The target was the bacterial alpha-ketoglutarate-dependent dioxygenase AlkB, a member of a family known for repairing alkylated nucleic acids.

Target sequence: MSRVRRLHLSDGAWVDHRSHWLSGHQVLFRQLADGLDWRQASRRMYDRVVDVPRLIARVPDDDRAPPVIAAMATVLSHHYGRPLFQVSANWYRDGRDSVAPHGDRVPHRADTLIAIVSLGHPRRLILRPVRRRVSTAPTSHAFDLGLGDLLVMGGTCQETWEHGVPKAAAAGPRISVIFRQGLPD

The site was a largely hydrophobic helical surface bordered by loops, one of them acidic. The binder was a nanobody (VHH), numbered here sequentially along the chain.

Starting binder: EVQLAESGGGLVEPGGSLRLSCAASGRISSILQMGWGRQAPGKQRELVATITTEGIILYVDSVKGRFTISRDNAKNTVYLQMNSLKPEDTAVYYCNALLSVGGRYQPDSWGQGTQVTVSS

Computed backbone of the complex, before any changes:
Amino acid sequence: MSRVRRLHLSDGAWVDHRSHWLSGHQVLFRQLADGLDWRQASRRMYDRVVDVPRLIARVPDDDRAPPVIAAMATVLSHHYGRPLFQVSANWYRDGRDSVAPHGDRVPHRADTLIAIVSLGHPRRLILRPVRRRVSTAPTSHAFDLGLGDLLVMGGTCQETWEHGVPKAAAAGPRISVIFRQGLPD
Amino acid sequence: EVQLAESGGGLVEPGGSLRLSCAASGRISSILQMGWGRQAPGKQRELVATITTEGIILYVDSVKGRFTISRDNAKNTVYLQMNSLKPEDTAVYYCNALLSVGGRYQPDSWGQGTQVTVSS
């Protein structure tokens, strides 16, 4: 679909969603899976150390990464008027991998913009508001993201909403490539 | 060094079609991706479509569904099939290539451009 309508959320948050934005997502998946320095972080919980349930990697800004990454960053930066050249990736190997609801807040930036390109098997991303209001109860939104899909979260989204990828009973592998602005000085 | 030769531009009515070609010569073994950009009068050059040597394809939203990029690896040629042309597609279309030499990306190589005019 060449036309995209922006989904407006509460408090000036918004989302753009484009299905099949990238062609050849399986090829890119394989290139990233084989070529990036994937790591699994750990965190302490009470008296034990547990693995964070996904792999993460920095995506280099040179020829150690597929050249289409730079093309995507350029297209997105031009379209959204923001430099989106800080690139990282998450690998959800199966349905046991996940990310808990969170916002990608940046100190002194109220309008953080995040672009996500999803490769491989679709996984559900859930958006829900971080604040409850007695007079209104905004609904959660769900997006099944994979297959070269693009999701862009903007406006106040990282301040007023949270997003996550819940565990699933069965899921094939998915890599998300995340494009961010650099940190402020 | 790569030389890029574009052809196929011209004048067409709204709703019409054109097919651009770009043949690469020179240091073609270093090419990682090829594509098309365009520049309308008074505007900055923008990427239109790109294709990697492994077949990964990206389009900008304004042409997706109307334009198709393809390549013939044997001829080192990339094509842009432009359908359902609109007056806002009027621009000089430039072929580009990205090379890696000695493990380093080089600045993009660009062709001389070919004019596409969609007039009512």

All structures and outcomes were computed, and none came from a laboratory measurement. Each variant was compared with the reference, the best design up to that point. In the starting model, binder CDR2 lay against target residues including L22, V68 and M72, CDR1 touched target P67, and CDR3 met the acidic loop at target D62 and D63.

## Variant 1: E54D

E54D shortened a CDR2 glutamate that formed a hydrogen bond with target Q31. The mutation was predicted to weaken binding, and the starting design remained the reference. D54 still bonded to Q31, and binder Q33 gained a hydrogen bond to the backbone of target V68, so the contacts did not explain the loss.

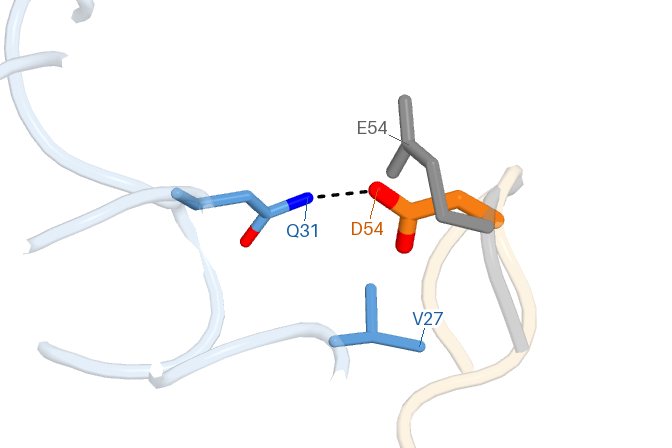
E54D beside target V27 and Q31, with the old side chain in gray, the new one in orange and target residues in blue. Only one of the repeated predictions is pictured each time, with dashes for its possible hydrogen bonds; the text follows the consensus of the predictions, so the two can differ.

## Variant 2: I56H

I56H placed an imidazole ring in CDR2, where isoleucine had packed against target L22, V27, L28 and V68. Predicted affinity decreased sharply. The variant could not be placed on the target with confidence. A flat, polar ring was probably a poor match in both shape and chemistry for this aliphatic cluster.

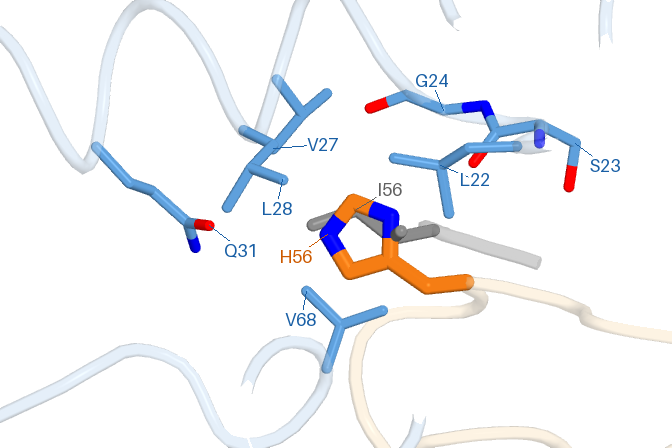
I56H among target L22, V27, L28 and V68.

## Variant 3: R104K

R104K exchanged one basic residue for another at a CDR3 position that only grazed target D63. The variant ranked about level with the reference and was not kept. Lysine was similarly peripheral, which probably made the choice of cation unimportant. The bond from binder Q33 to the target V68 backbone appeared here too, without evident benefit.

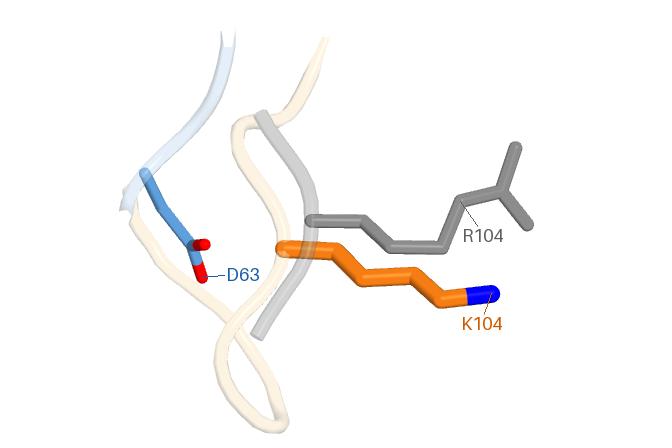
R104K near target D63.

## Variant 4: Y105E

Y105E replaced a CDR3 tyrosine that packed against target D62, D63 and P67 and hydrogen-bonded to the backbone of D62 and A65. This was computed to be highly unfavorable, and no reliable binding mode emerged. The mutation removed a broad aromatic surface and brought a negative charge toward the target's aspartates, either of which could have contributed.

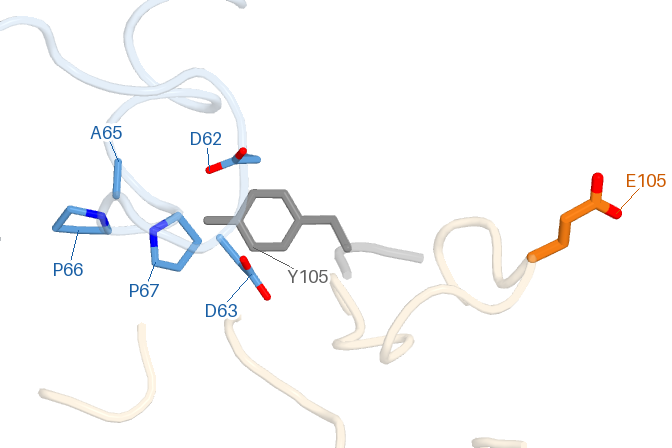
Y105E superimposed on the reference pose, with target D62, D63, A65 and P67.

## Variant 5: S100I

In CDR3, S100I replaced a serine that hydrogen-bonded to target D63. The variant ranked far lower. Isoleucine made only marginal contact with D63, and the likely cost was the exchange of a small hydroxyl partner for a bulkier hydrocarbon that could not bond to the carboxylate.

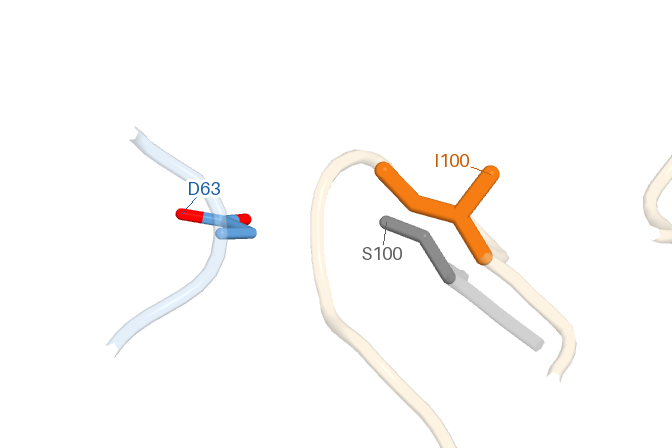
S100I next to target D63.

## Variant 6: Q33M

Q33M changed a CDR1 glutamine that rested against target P67. The mutation was predicted to improve binding, and this variant became the reference. Methionine kept the P67 contact and also reached target A71. A flexible, nonpolar side chain presumably suited this proline and alanine surface better than a polar amide did.

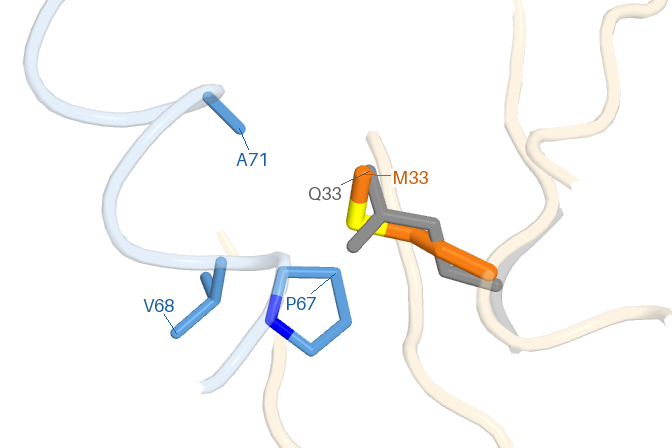
Q33M with target P67, V68 and A71.

## Variant 7: R104K

R104K was tested again, now alongside M33, with the arginine still at the fringe of target D63. Predicted affinity was essentially unchanged, and R104 was retained. Lysine again skirted D63, consistent with a position that contributed little in this pose.

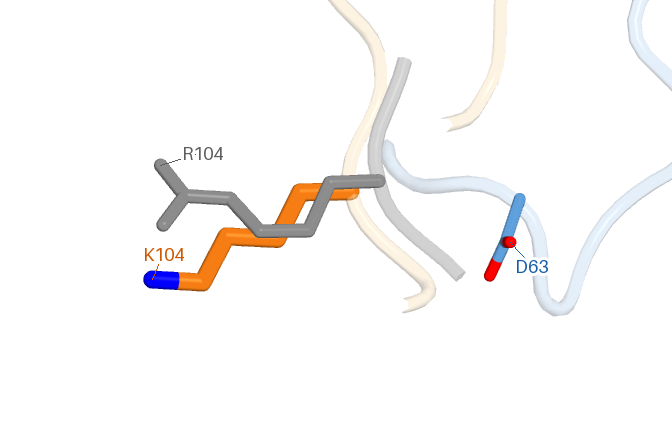
R104K in the Q33M background, near target D63.

## Variant 8: L58F

L58F enlarged a CDR2 leucine that sat among target W21, L22, A71, M72 and V75. Binding was predicted to weaken greatly. The modelled complex was too uncertain for contacts to be assigned. Phenylalanine preserved the hydrophobic character, so its rigid ring was probably too large or the wrong shape for the space.

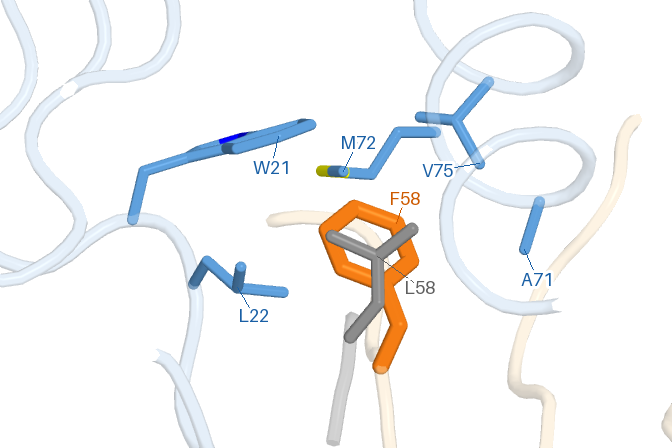
L58F among target W21, L22, A71, M72 and V75.

## Variant 9: L58I

L58I kept the volume of the same leucine but moved its branch point closer to the backbone, within the patch that ran from target W21 and L22 to V75. The variant ranked far below the reference. Isoleucine retained W21, L22, A71 and M72 but traded V75 for V68, while binder Y105 lost its packing against target P67. Together with L58F, this suggested that the patch selected for leucine's particular shape.

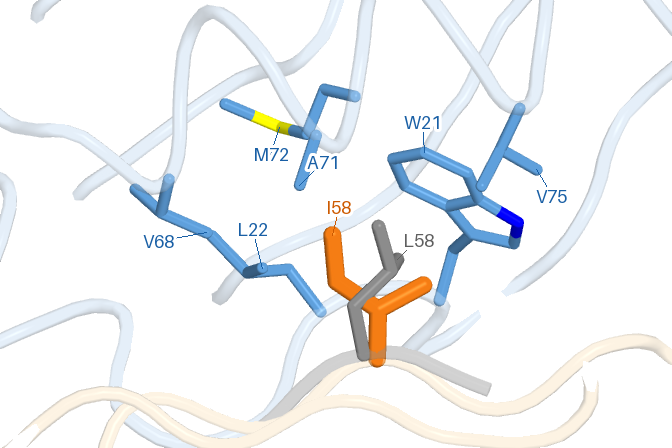
L58I with target W21, L22, V68, A71, M72 and V75.

## Variant 10: I56M

I56M substituted a longer, unbranched side chain for the isoleucine bordered by target L22, V27, L28 and V68. It was predicted to impair binding severely. Methionine kept V27, L28 and V68 and touched G24, but neither it nor binder L58 packed against target L22 any longer. New contacts from binder E46 to target H78 and binder T52 to target V68 did not compensate. Hydrophobicity alone appeared insufficient, perhaps because the compact isoleucine let CDR2 settle against L22.

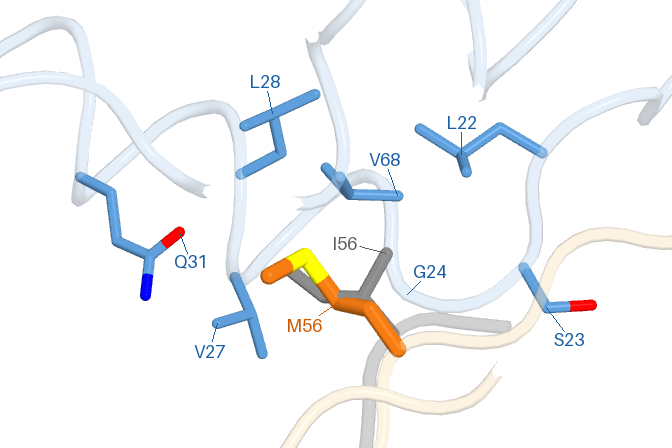
I56M with target L22, G24, V27, L28 and V68.

## Variant 11: Y105A

Y105A removed the ring that lay against target D62, D63 and P67, along with the hydroxyl available to the A65 backbone. A large decrease in predicted affinity followed. Alanine scarcely reached D63, and binder S100 lost its hydrogen bond to that residue, although binder L98 gained contact with target P67. Since no charge was introduced, the tyrosine itself seemed important, possibly also in holding CDR3 in place.

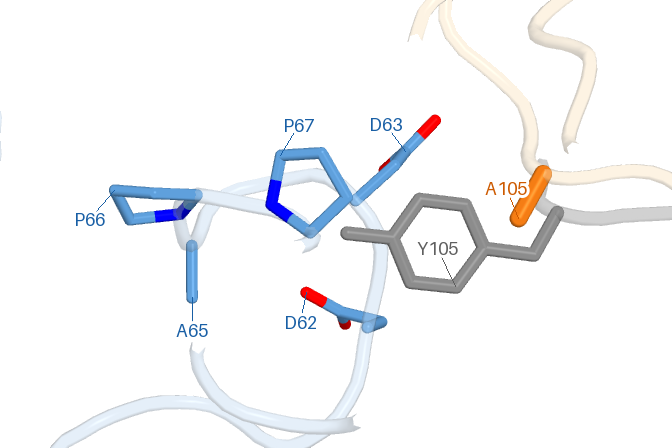
Y105A facing target D62, D63, A65 and P67.

## Variant 12: I56W

I56W introduced the largest aromatic side chain where isoleucine contacted target L22, V27, L28 and V68. The mutation was computed to be strongly unfavorable. No dependable pose was obtained, plausibly because the indole could not fit a space suited to a compact aliphatic group.

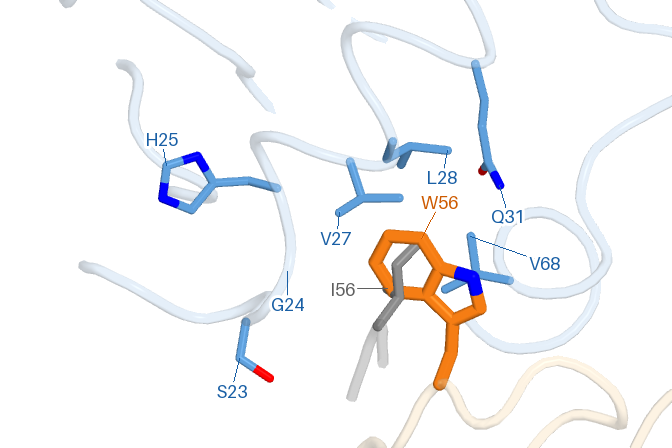
I56W near target V27, L28, Q31 and V68.

## Variant 13: Y105T

Y105T put a small hydroxyl-bearing residue in place of the tyrosine that spanned target D62, D63, A65 and P67. The variant ranked lower, though by less than Y105E or Y105A had. Threonine hydrogen-bonded to D63 through both backbone and side chain, while binder M33 lost target A71. These polar contacts may have partly offset the missing aromatic packing.

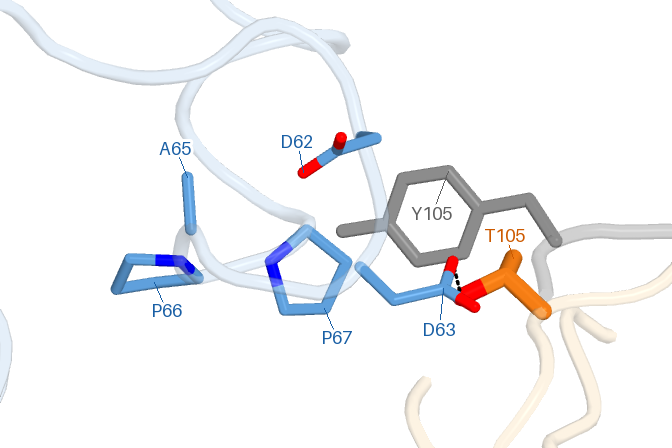
Y105T with target D62, D63, A65 and P67.

## Variant 14: S100D

S100D converted the serine that bonded to target D63 into an aspartate. Predicted affinity decreased steeply. D100 had no persistent contact with the target. Binder M33 lost target A71, while binder I56 and L98 picked up target G24 and P67, respectively. As with S100I, loss of the hydroxyl was the likely cause, perhaps compounded here by repulsion between carboxylates.

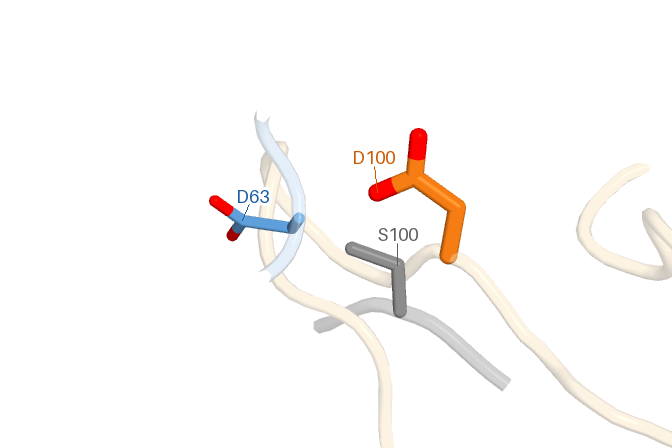
S100D near target D63.

## Variant 15: G103V

G103V added a branched side chain at a CDR3 glycine that only brushed target D63. It was predicted to strengthen binding, and the design carrying Q33M/G103V became the reference. V103 packed against target D61 and F85, and binder V101 now lay against target D62 and D63.

The surrounding interface also shifted. Binder Y105 now sat on target A71 and T74, binder M33 exchanged target A71 for V68, and framework residues L47 and V60 lost target V75. Valine may have helped both by covering F85 and by restricting the loop to a different conformation, but these effects could not be separated.

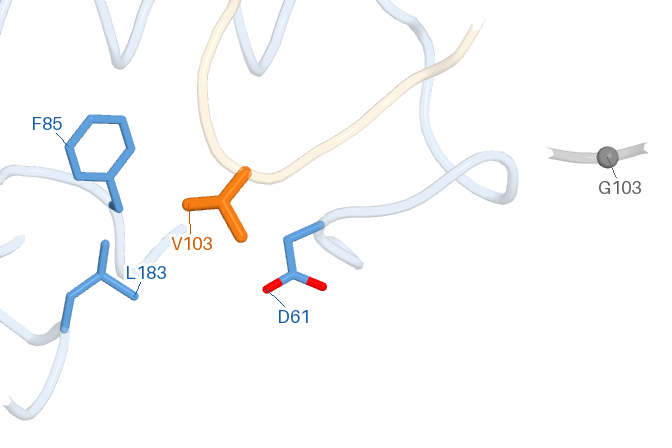
G103V with the earlier binder superimposed on the variant's pose, showing target D61, F85 and L183.

## Variant 16: I56F

I56F placed a phenyl ring at the CDR2 position that still contacted target L22, V27, L28 and V68. The variant ranked much lower and was discarded. As with histidine and tryptophan, its placement on the target was uncertain. Because phenylalanine is nonpolar, the result pointed to size and shape as a shared problem for rings here.

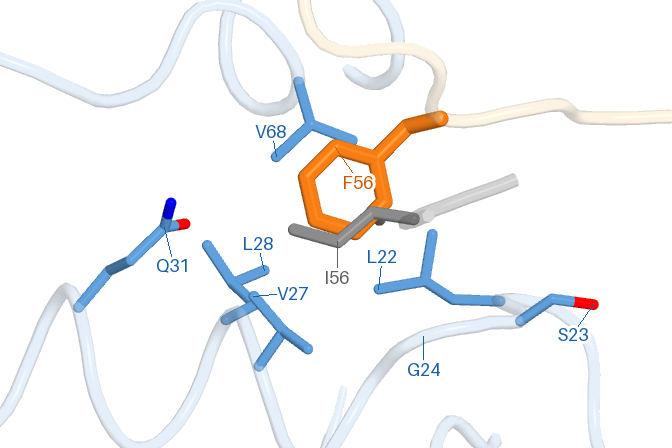
I56F among target L22, V27, L28 and V68.

## Variant 17: Y105V

Y105V replaced the tyrosine in its new setting, where it packed against target A71 and T74 and bonded to T74 through its backbone. The mutation was predicted to impair binding greatly. Valine packed only against target A70, and binder V103 lost target F85. Binder M33 moved from target V68 back to A71, and binder L47 regained target V75. The large tyrosine probably supported this CDR3 arrangement as well as the earlier one.

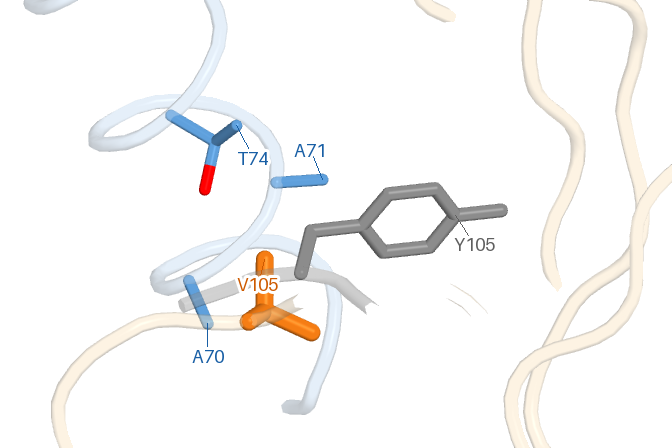
Y105V with target A70, A71 and T74.

## Final design and target preferences

The best design carried Q33M/G103V and ranked far higher than the starting nanobody, with a confidently predicted interface.

Final binder: EVQLAESGGGLVEPGGSLRLSCAASGRISSILMMGWGRQAPGKQRELVATITTEGIILYVDSVKGRFTISRDNAKNTVYLQMNSLKPEDTAVYYCNALLSVGVRYQPDSWGQGTQVTVSS

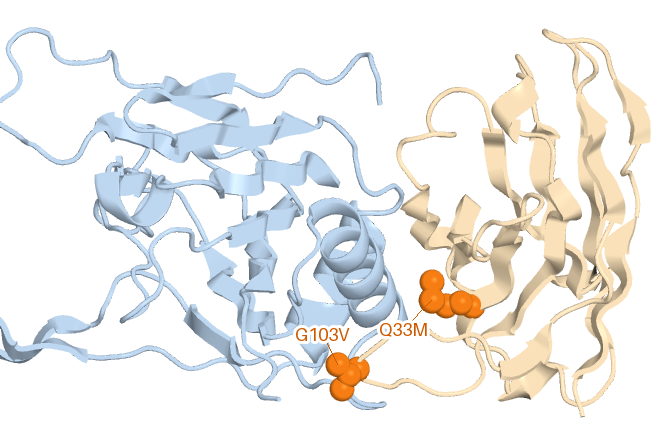
The final complex, with the target in pale blue, the binder in pale orange and the side chains that differ from the start as orange spheres.

The predictions favored a closely fitted aliphatic core in CDR2: binder I56 against target L22, V27, L28 and V68, and binder L58 against target W21, L22, A71, M72 and V75. Rings were disfavored at both positions, as were the seemingly conservative I56M and L58I. Polar contacts flanked this core, from binder I57 to target S23 through their backbones, binder D61 to target R18 by a salt bridge, and binder K64 to the backbone of target H20 and W21. Their importance was not tested.

Both predicted gains came from adding nonpolar surface outside the core, with methionine at binder position 33 beside target P67 and valine at 103 beside target F85. Tyrosine was preferred at 105 over every smaller replacement tried, in either CDR3 arrangement. Before CDR3 shifted, the predictions also favored serine at 100 and glutamate over aspartate at 54, while arginine and lysine were interchangeable at 104. Overall, they favored preserving the shape of the core, extending hydrophobic contact around it, and avoiding new acidic side chains near target D62 and D63.